The binder covers a mostly helical patch of its target, a carrier domain-containing protein from Candidatus Gottesmanbacteria. The patch mixes hydrophobic and charged side chains and extends into neighbouring loops. All structures and outcomes here are computed predictions, and real binding may differ.

Target sequence: MNNLGSIKNIISEQFGVSDNIIEPDAKLASDLNLTQLEIIDILTILSRKLKFALPDNIDIESIKSVSDIQNLIEENSEDL

Starting binder: MSDEEAVRRGGKLIERLSRRLREEGASEEERRRILRLMVASFFAMLQEVAARRGISFEELLAEVLAQDPELRRIIEEVQ

The predicted pose of the binder on its target:
């Protein structure tokens, strides 16, 4: 259930961000220089690779850090 | 980054996403659902850019789509 490795791989491969600054507390905009559209793109790649569904009503403004991506994945990956 | 460059990059990102989802074999329903999310964020950015330029969102969108027929088709498909 640790998704950090996948998140790091996608961000570094797609946007050239150095792997060592992609930590859970890193801020997607200010630390990693990602735009909201780029964040949605990352979430789309992750959703398909990790087989979870992106919520239809996602509040993209609330997704500010790498840990927010981790939480999104965890909240949407578990079947009940 | 300038507003013009941000708008251009956002449009190209939408086009790239549309192609990638088809290449990955996403269903057309899933592709359109995902593209609606991206287009909504793109429109929010355009509203902010339009406000800074002192023009309406509709005027800016018309300018953007006149210069990018592929983006126009994608937006029309998912609206």
């Amino acid at each position: 259930m640790n998704n950090l490795g996948s998140i790091k791989n996608i961000i570094s491969e797609q946007f050239g961000v150095s792997d060592n600054i992609i930590e859970p507390d890193a801020k997607l905009a200010s630390d990693l220089n990602l735009t909201q559209l780029e964040i949605i793109d990352i979430l789309t790649i992750l959703s398909r690779k990790l087989k979870f569904a992106l919520p239809d009503n996602i509040d993209i403004e609330s997704i500010k850090s790498v840990s927010d991506i981790q939480n999104l994945i965890e909240e949407n990956s578990e079947d009940l | 980054m300038s507003d013009e460059e941000a708008v251009r990059r956002g449009g190209k990102l939408i086009e790239r996403l549309s192609r990638r989802l088809r290449e990955e074999g996403a269903s057309e329903e899933e592709r359109r659902r995902i593209l609606r999310l991206m287009v909504a964020s793109f429109f929010a950015m355009l509203q902010e850019v339009a406000a800074r330029r002192g023009i309406s969102f509709e005027e800016l969108l018309a300018e953007v789509l006149a210069q990018d027929p592929e983006l126009r088709r994608i937006i029309e498909e998912v609206q």

The binder meets this surface with its first two helices. Each variant is built on and compared with the baseline, the best design so far. Residues belong to the binder unless marked as the target's.

Binder L13 lies against target L37, E38 and D41, A26 grazes target R48, and R33 bonds to target D56 and the L54 backbone. Is tighter or looser binding predicted after L13->R + A26->V + R33->A? Much looser. No reliable complex emerges, so the cause cannot be traced, and the start remains the baseline.

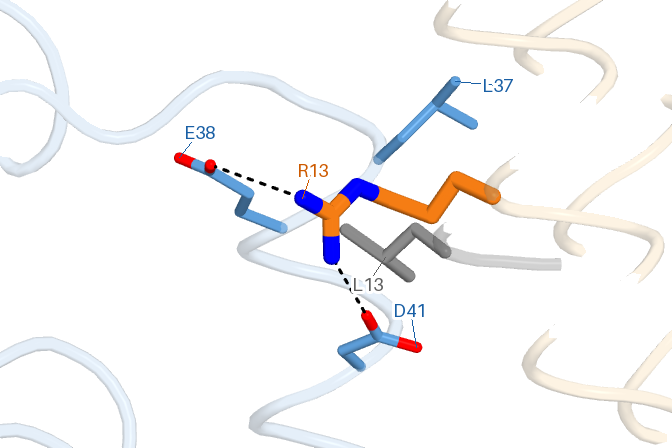
L13->R near target L37, E38 and D41, with the old side chain gray, the new one orange and the target blue. Throughout, dashed lines are the polar contacts of just the one model drawn; the description keeps to bonds found in a majority of the models.

On helix 2, I34 touches target T44, L37 skims target I40 and the nearby loop, and M38 meets target L37, I40 and D41. Is I34->T + L37->V + M38->V predicted to be a poorer binder? Yes, far poorer. The model finds no convincing placement, perhaps because three smaller side chains leave the hydrophobic face underfilled.

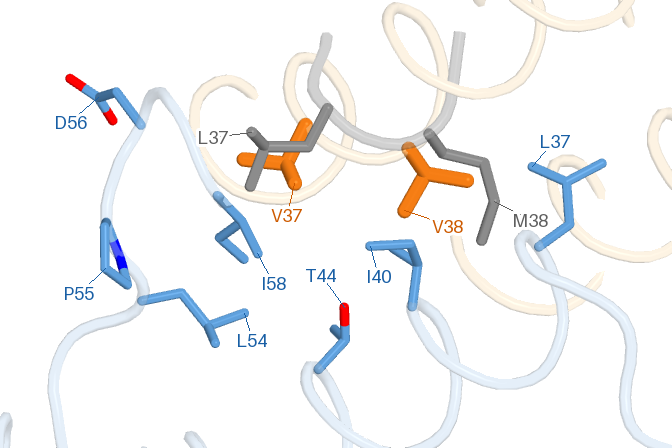
M38->V and L37->V near target L37, I40, T44 and I58.

L17 on helix 1 rests against target T44, and F42 on helix 2 against target L37. How is L17->I + F42->V expected to fare? Better, and it becomes the baseline. I17 meets target D41, V42 keeps the leucine contact, and binder L37 reaches target I58, although R9 loses its salt bridge to target E38. The helices may seat more snugly, but neither substitution can be credited alone.

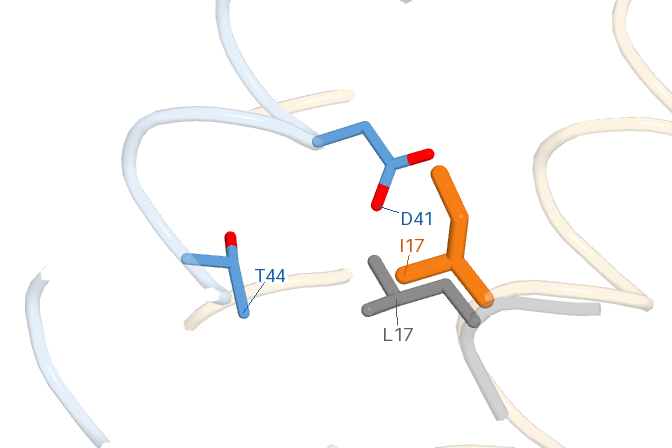
L17->I beside target D41 and T44.

D3 hydrogen-bonds to the target Q36 backbone, while A26, in a loop, brushes target R48. Before D3->E + A26->R is ordered, is it predicted to hurt binding? No, it is essentially neutral, and the baseline stays. R26 bonds to target S47 and the T44 backbone, but E3 has no lasting partner and E30 loses its salt bridge to target R48. Gains and losses plausibly cancel.

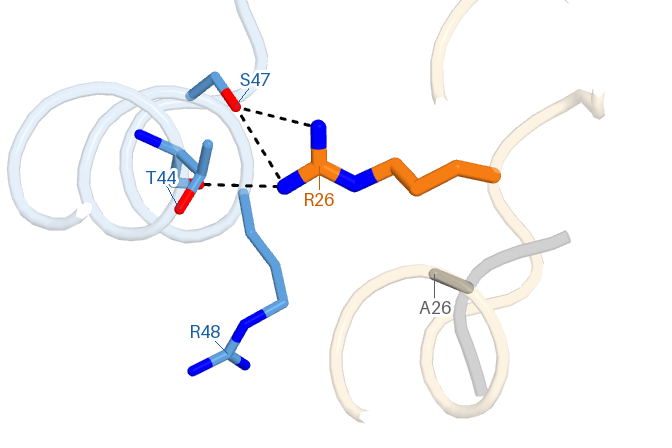
A26->R near target T44, S47 and R48.

L13 now touches target L37, and R20 pairs with target D41 while lying along I45. With L13->Y + R20->T, does the modelled hold change? Yes, it weakens. Y13 adds contacts, including a hydrogen bond to target D41, but T20 makes no stable contact. Losing arginine's charge and reach may outweigh the gain.

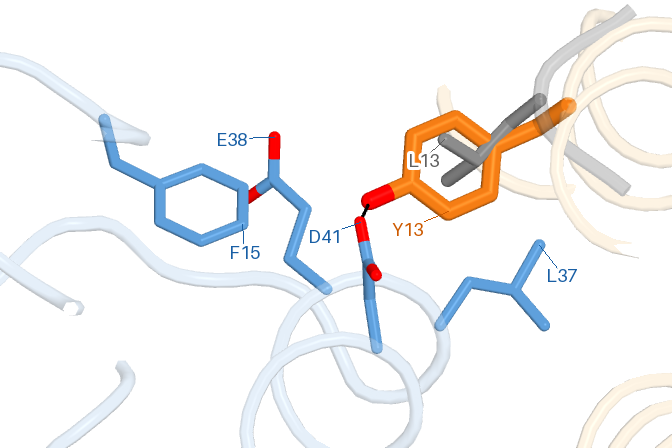
L13->Y near target L37, E38 and D41.

G10 on helix 1 just reaches target L37, and M45 on helix 2 covers target Q36 and L37. Is G10->V + M45->H likely to harm binding? Yes, harm is predicted. V10 settles against the leucine, but H45 disengages, suggesting that the more polar ring is a poor stand-in for flexible methionine.

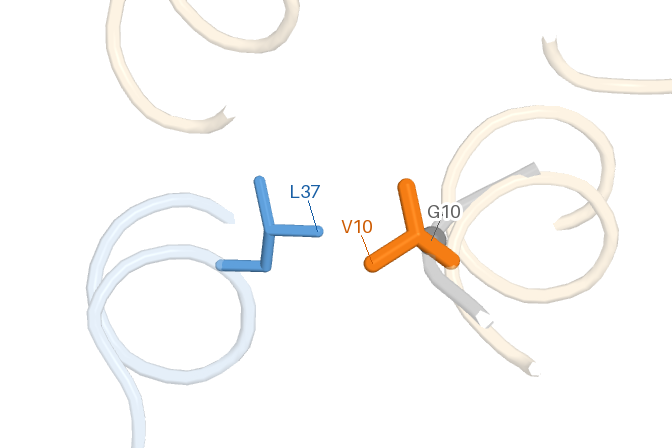
G10->V beside target L37.

I17 sits against target D41, and A26 lightly touches target R48. Should we expect tighter or looser binding after I17->Y + A26->R? Far looser, with no dependable complex. Since R26 was tolerated earlier, suspicion falls on tyrosine, which may be too bulky here.

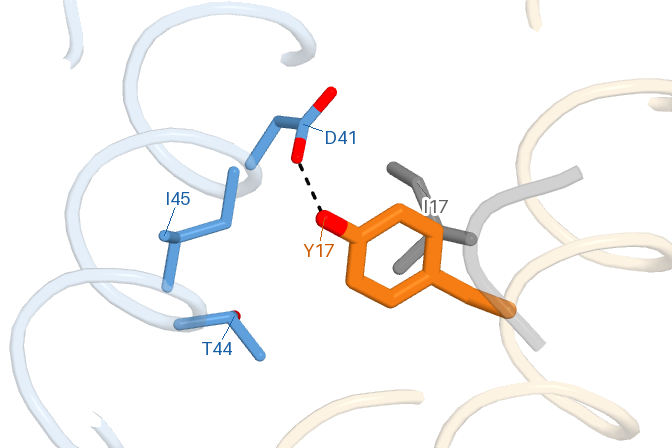
I17->Y near target D41, T44 and I45.

R20 and R33 form salt bridges with target D41 and D56, respectively. Is R20->L + R33->F a poorer binder in the model? Yes, it is poorer. L20 only grazes target I45, and F33 leans on target D56. Both bridges are gone, and the nonpolar replacements apparently do not compensate.

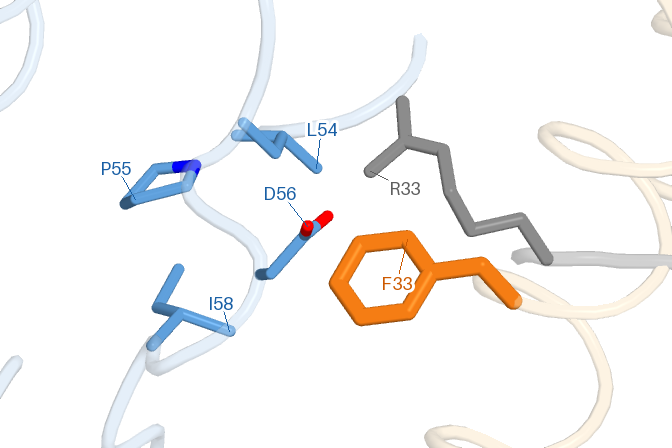
R33->F beside target L54, P55, D56 and I58.

A6 on helix 1 touches target T35, while R20 and R33 hold those same bridges. How does A6->L + R20->K + R33->Q fare in the prediction? Far worse. Q33 bonds to the backbone of target L54 and P55, but L6 loses contact and K20 fails to pair with target D41. Positive charge alone seems insufficient at position 20.

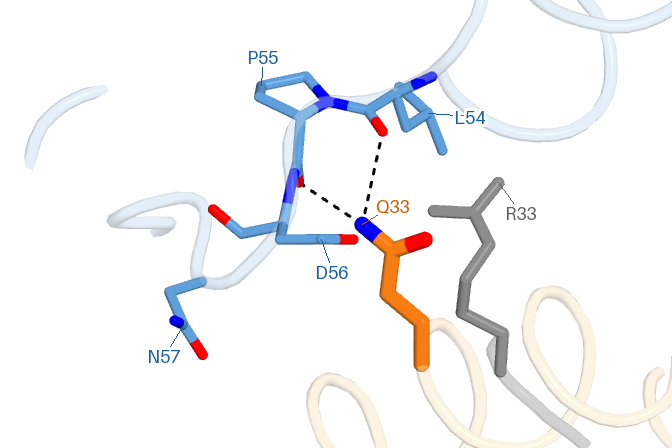
R33->Q beside target L54, P55 and D56.

L21 on helix 1 meets target T44, M38 lies against target L37 and I40, and E48 on helix 2 sits near the like-charged target E61. Would L21->E + M38->Q + E48->I be expected to hurt binding? Yes, severely. E21 pairs with target R48, Q38 bonds to the target L37 backbone, and I48 has no steady partner. Binder L37 also loses target I58. New polar bonds probably cannot repay the lost hydrophobic packing.

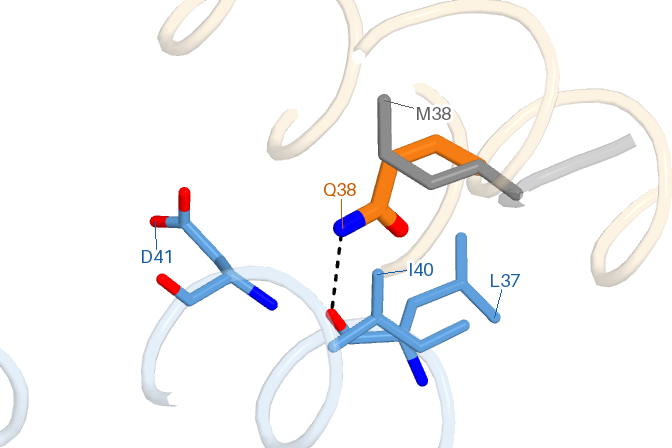
M38->Q near target L37, I40 and D41.

L21 and I34 both touch target T44, and M45 meets target Q36 and L37. If we swap in L21->N + I34->N + M45->V, does the predicted grip change? Yes, it weakens greatly, and no trustworthy arrangement is found. Two asparagines in place of hydrophobic residues may disrupt the interface or the binder's own fold.

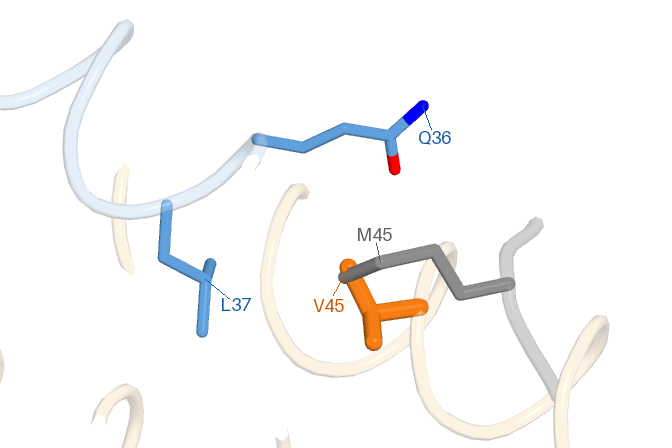
M45->V near target Q36 and L37.

D3 bonds to the target Q36 backbone, and R20 engages target D41 and I45. Is D3->F + R20->L likely to be harmful? Yes, the predicted harm is large. F3 finds no steady contact, and L20 scarcely reaches target I45. The D3 bond was lost in the neutral variant too, which makes the missing arginine a likelier cause, though phenylalanine may add to the cost.

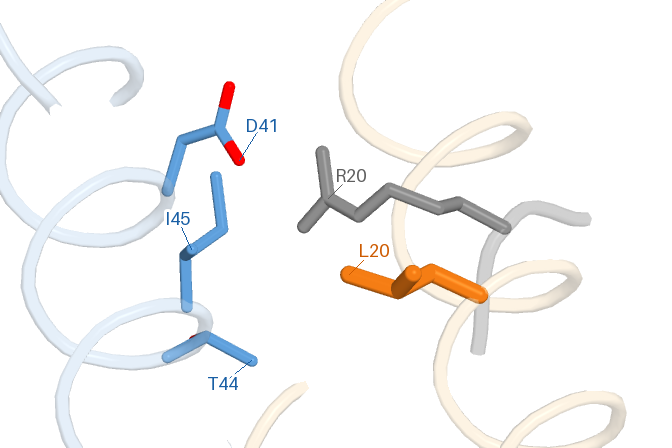
R20->L near target D41, T44 and I45.

I17 contacts target D41, and R33 bonds to target D56 and the L54 backbone. Does the model give tighter or looser binding after I17->R + R33->N? Looser. N33 hydrogen-bonds to target D56, and R17 pairs with target D41, but R20 loses both D41 and I45. The new arginine appears to displace a useful neighbour.

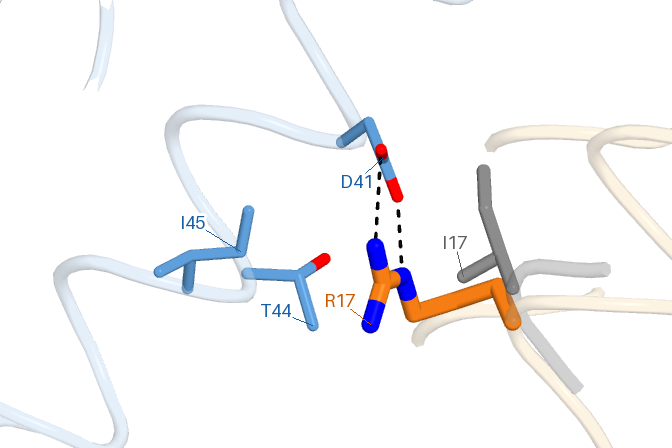
I17->R near target D41, T44 and I45.

L21 rests on target T44, and M38 on target L37 and I40. Is L21->H + M38->V expected to bind more poorly? Yes, much more poorly, with no credible complex. This fits a need for sizeable hydrophobic side chains at both positions, although neither is tested alone.

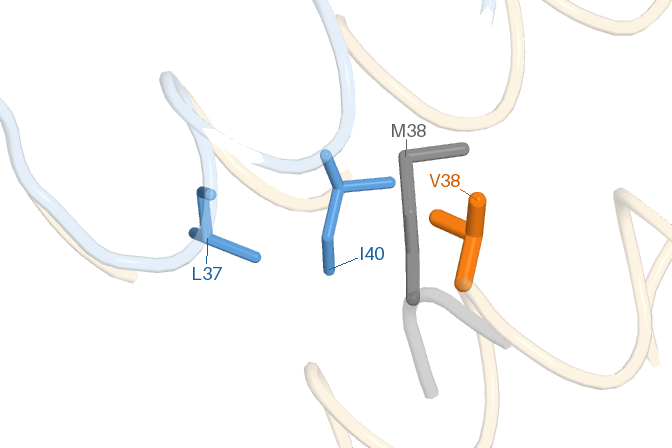
M38->V near target L37 and I40.

On helix 2, R33 bonds to target D56 and the L54 backbone, and S41 hydrogen-bonds to target Q36. How is R33->M + S41->V predicted to fare? Better, making it the new baseline. M33 lies against target D56, V41 meets target Q36 and L37, and R20 gains a hydrogen bond to target T44. Extra hydrophobic cover of the target leucine may explain the gain, and the bridge at 33 is evidently dispensable in this combination.

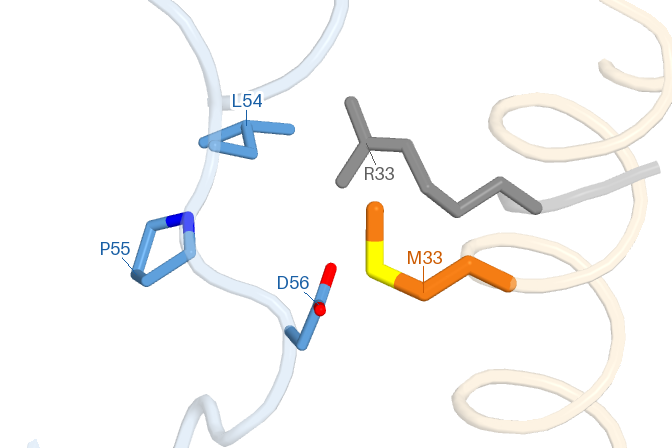
R33->M beside target L54, P55 and D56.

R16 on helix 1 pairs with target D41, G25 in the loop brushes target R48, and binder L37 nestles against target I40 and I58. Is R16->Y + G25->V + L37->H predicted to hurt binding? Yes, badly, and the complex cannot be placed with confidence. Losing a salt bridge, stiffening the loop or putting a polar ring between isoleucines could each be responsible.

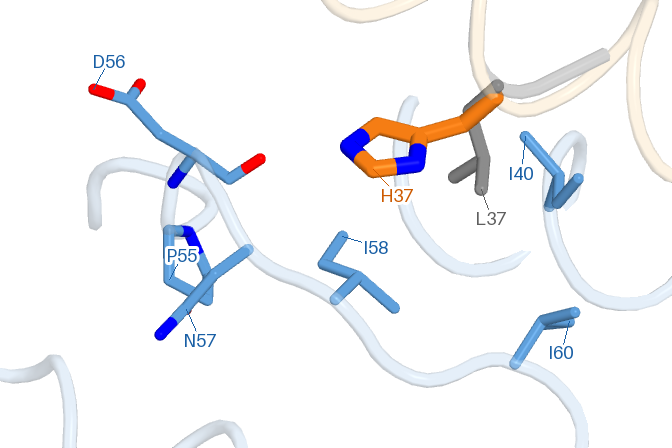
L37->H, overlaid on the baseline's pose, near target I40, P55, D56 and I58.

G10 grazes target L37, V42 rests against it, and E24 at the end of helix 1 forms a salt bridge with target R48. With G10->E + E24->D + V42->Y, does the computed hold change? Yes, it improves, and this variant becomes the baseline. E10 hydrogen-bonds to target T35 and lies against target L37, despite the like charge of target E38 nearby. I14 regains target L37, and R9 again pairs with target E38. D24 and Y42 make only faint contact, so the gain plausibly arises around position 10, though it is not isolated.

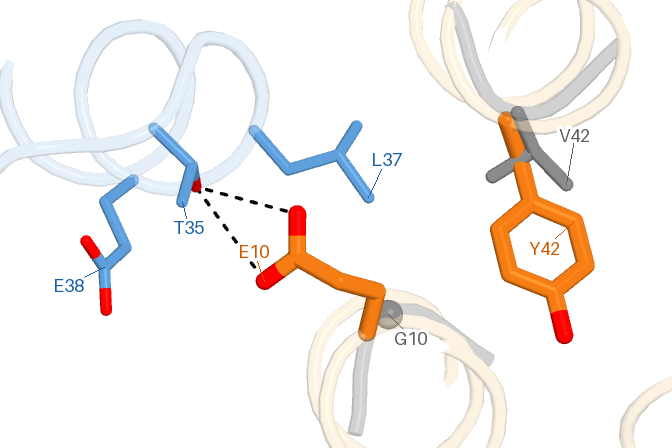
G10->E and V42->Y near target T35, L37 and E38.

On helix 1, L13 touches target L37 and E38, and I14 touches target L37. Is L13->T + I14->L likely to be harmful? Yes, binding is predicted to weaken. Both positions keep their partners, so the contacts do not explain the loss.

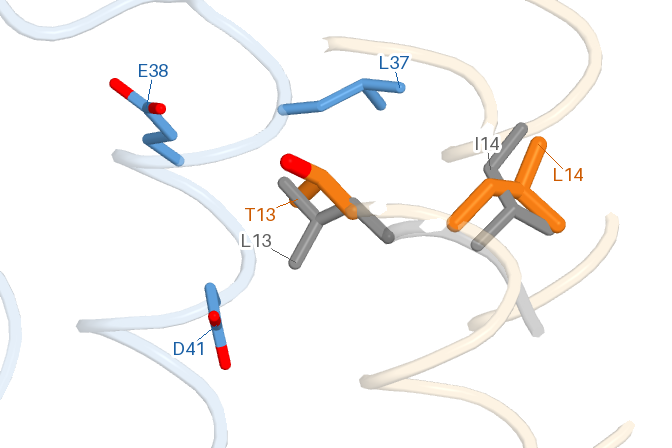
L13->T and I14->L near target L37, E38 and D41.

The best design overall carries G10->E + L17->I + E24->D + R33->M + S41->V + F42->Y. It is predicted to bind far better than the start, with a confidently modelled interface.

Final binder: MSDEEAVRREGKLIERISRRLREDGASEEERRMILRLMVAVYFAMLQEVAARRGISFEELLAEVLAQDPELRRIIEEVQ

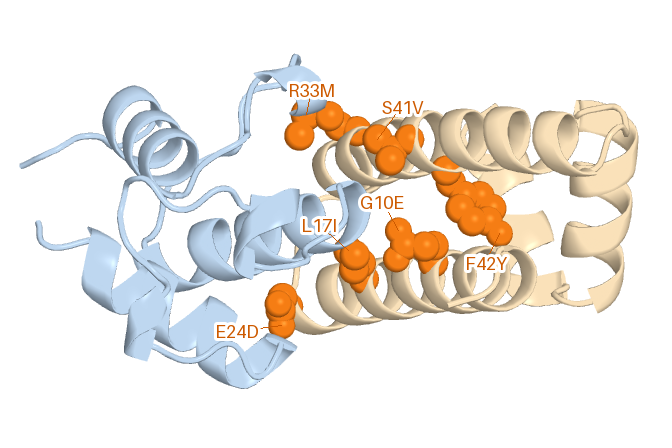
The final complex, with the target pale blue, the binder pale orange and the side chains that differ from the start as orange spheres.

The predictions favor a hydrophobic centre, with binder L13, I14, M38 and V41 around target L37, binder L37 against target I40 and I58, and I34 against target T44 and L54. They also favor keeping L21 and M45. Around that centre, R16 and R20 pair with target D41, R9 with target E38, and E30 with target R48, while E10 hydrogen-bonds to target T35. Compact isoleucine suits position 17 and methionine suits 33, whereas 42 accepts both valine and tyrosine.

Because substitutions come in groups, these preferences remain inferences. The predictions argue against replacing R20, even with lysine, against tyrosine or arginine at 17, and against smaller or more polar side chains at 21, 34, 37 and 38, even when these offer new hydrogen bonds or salt bridges.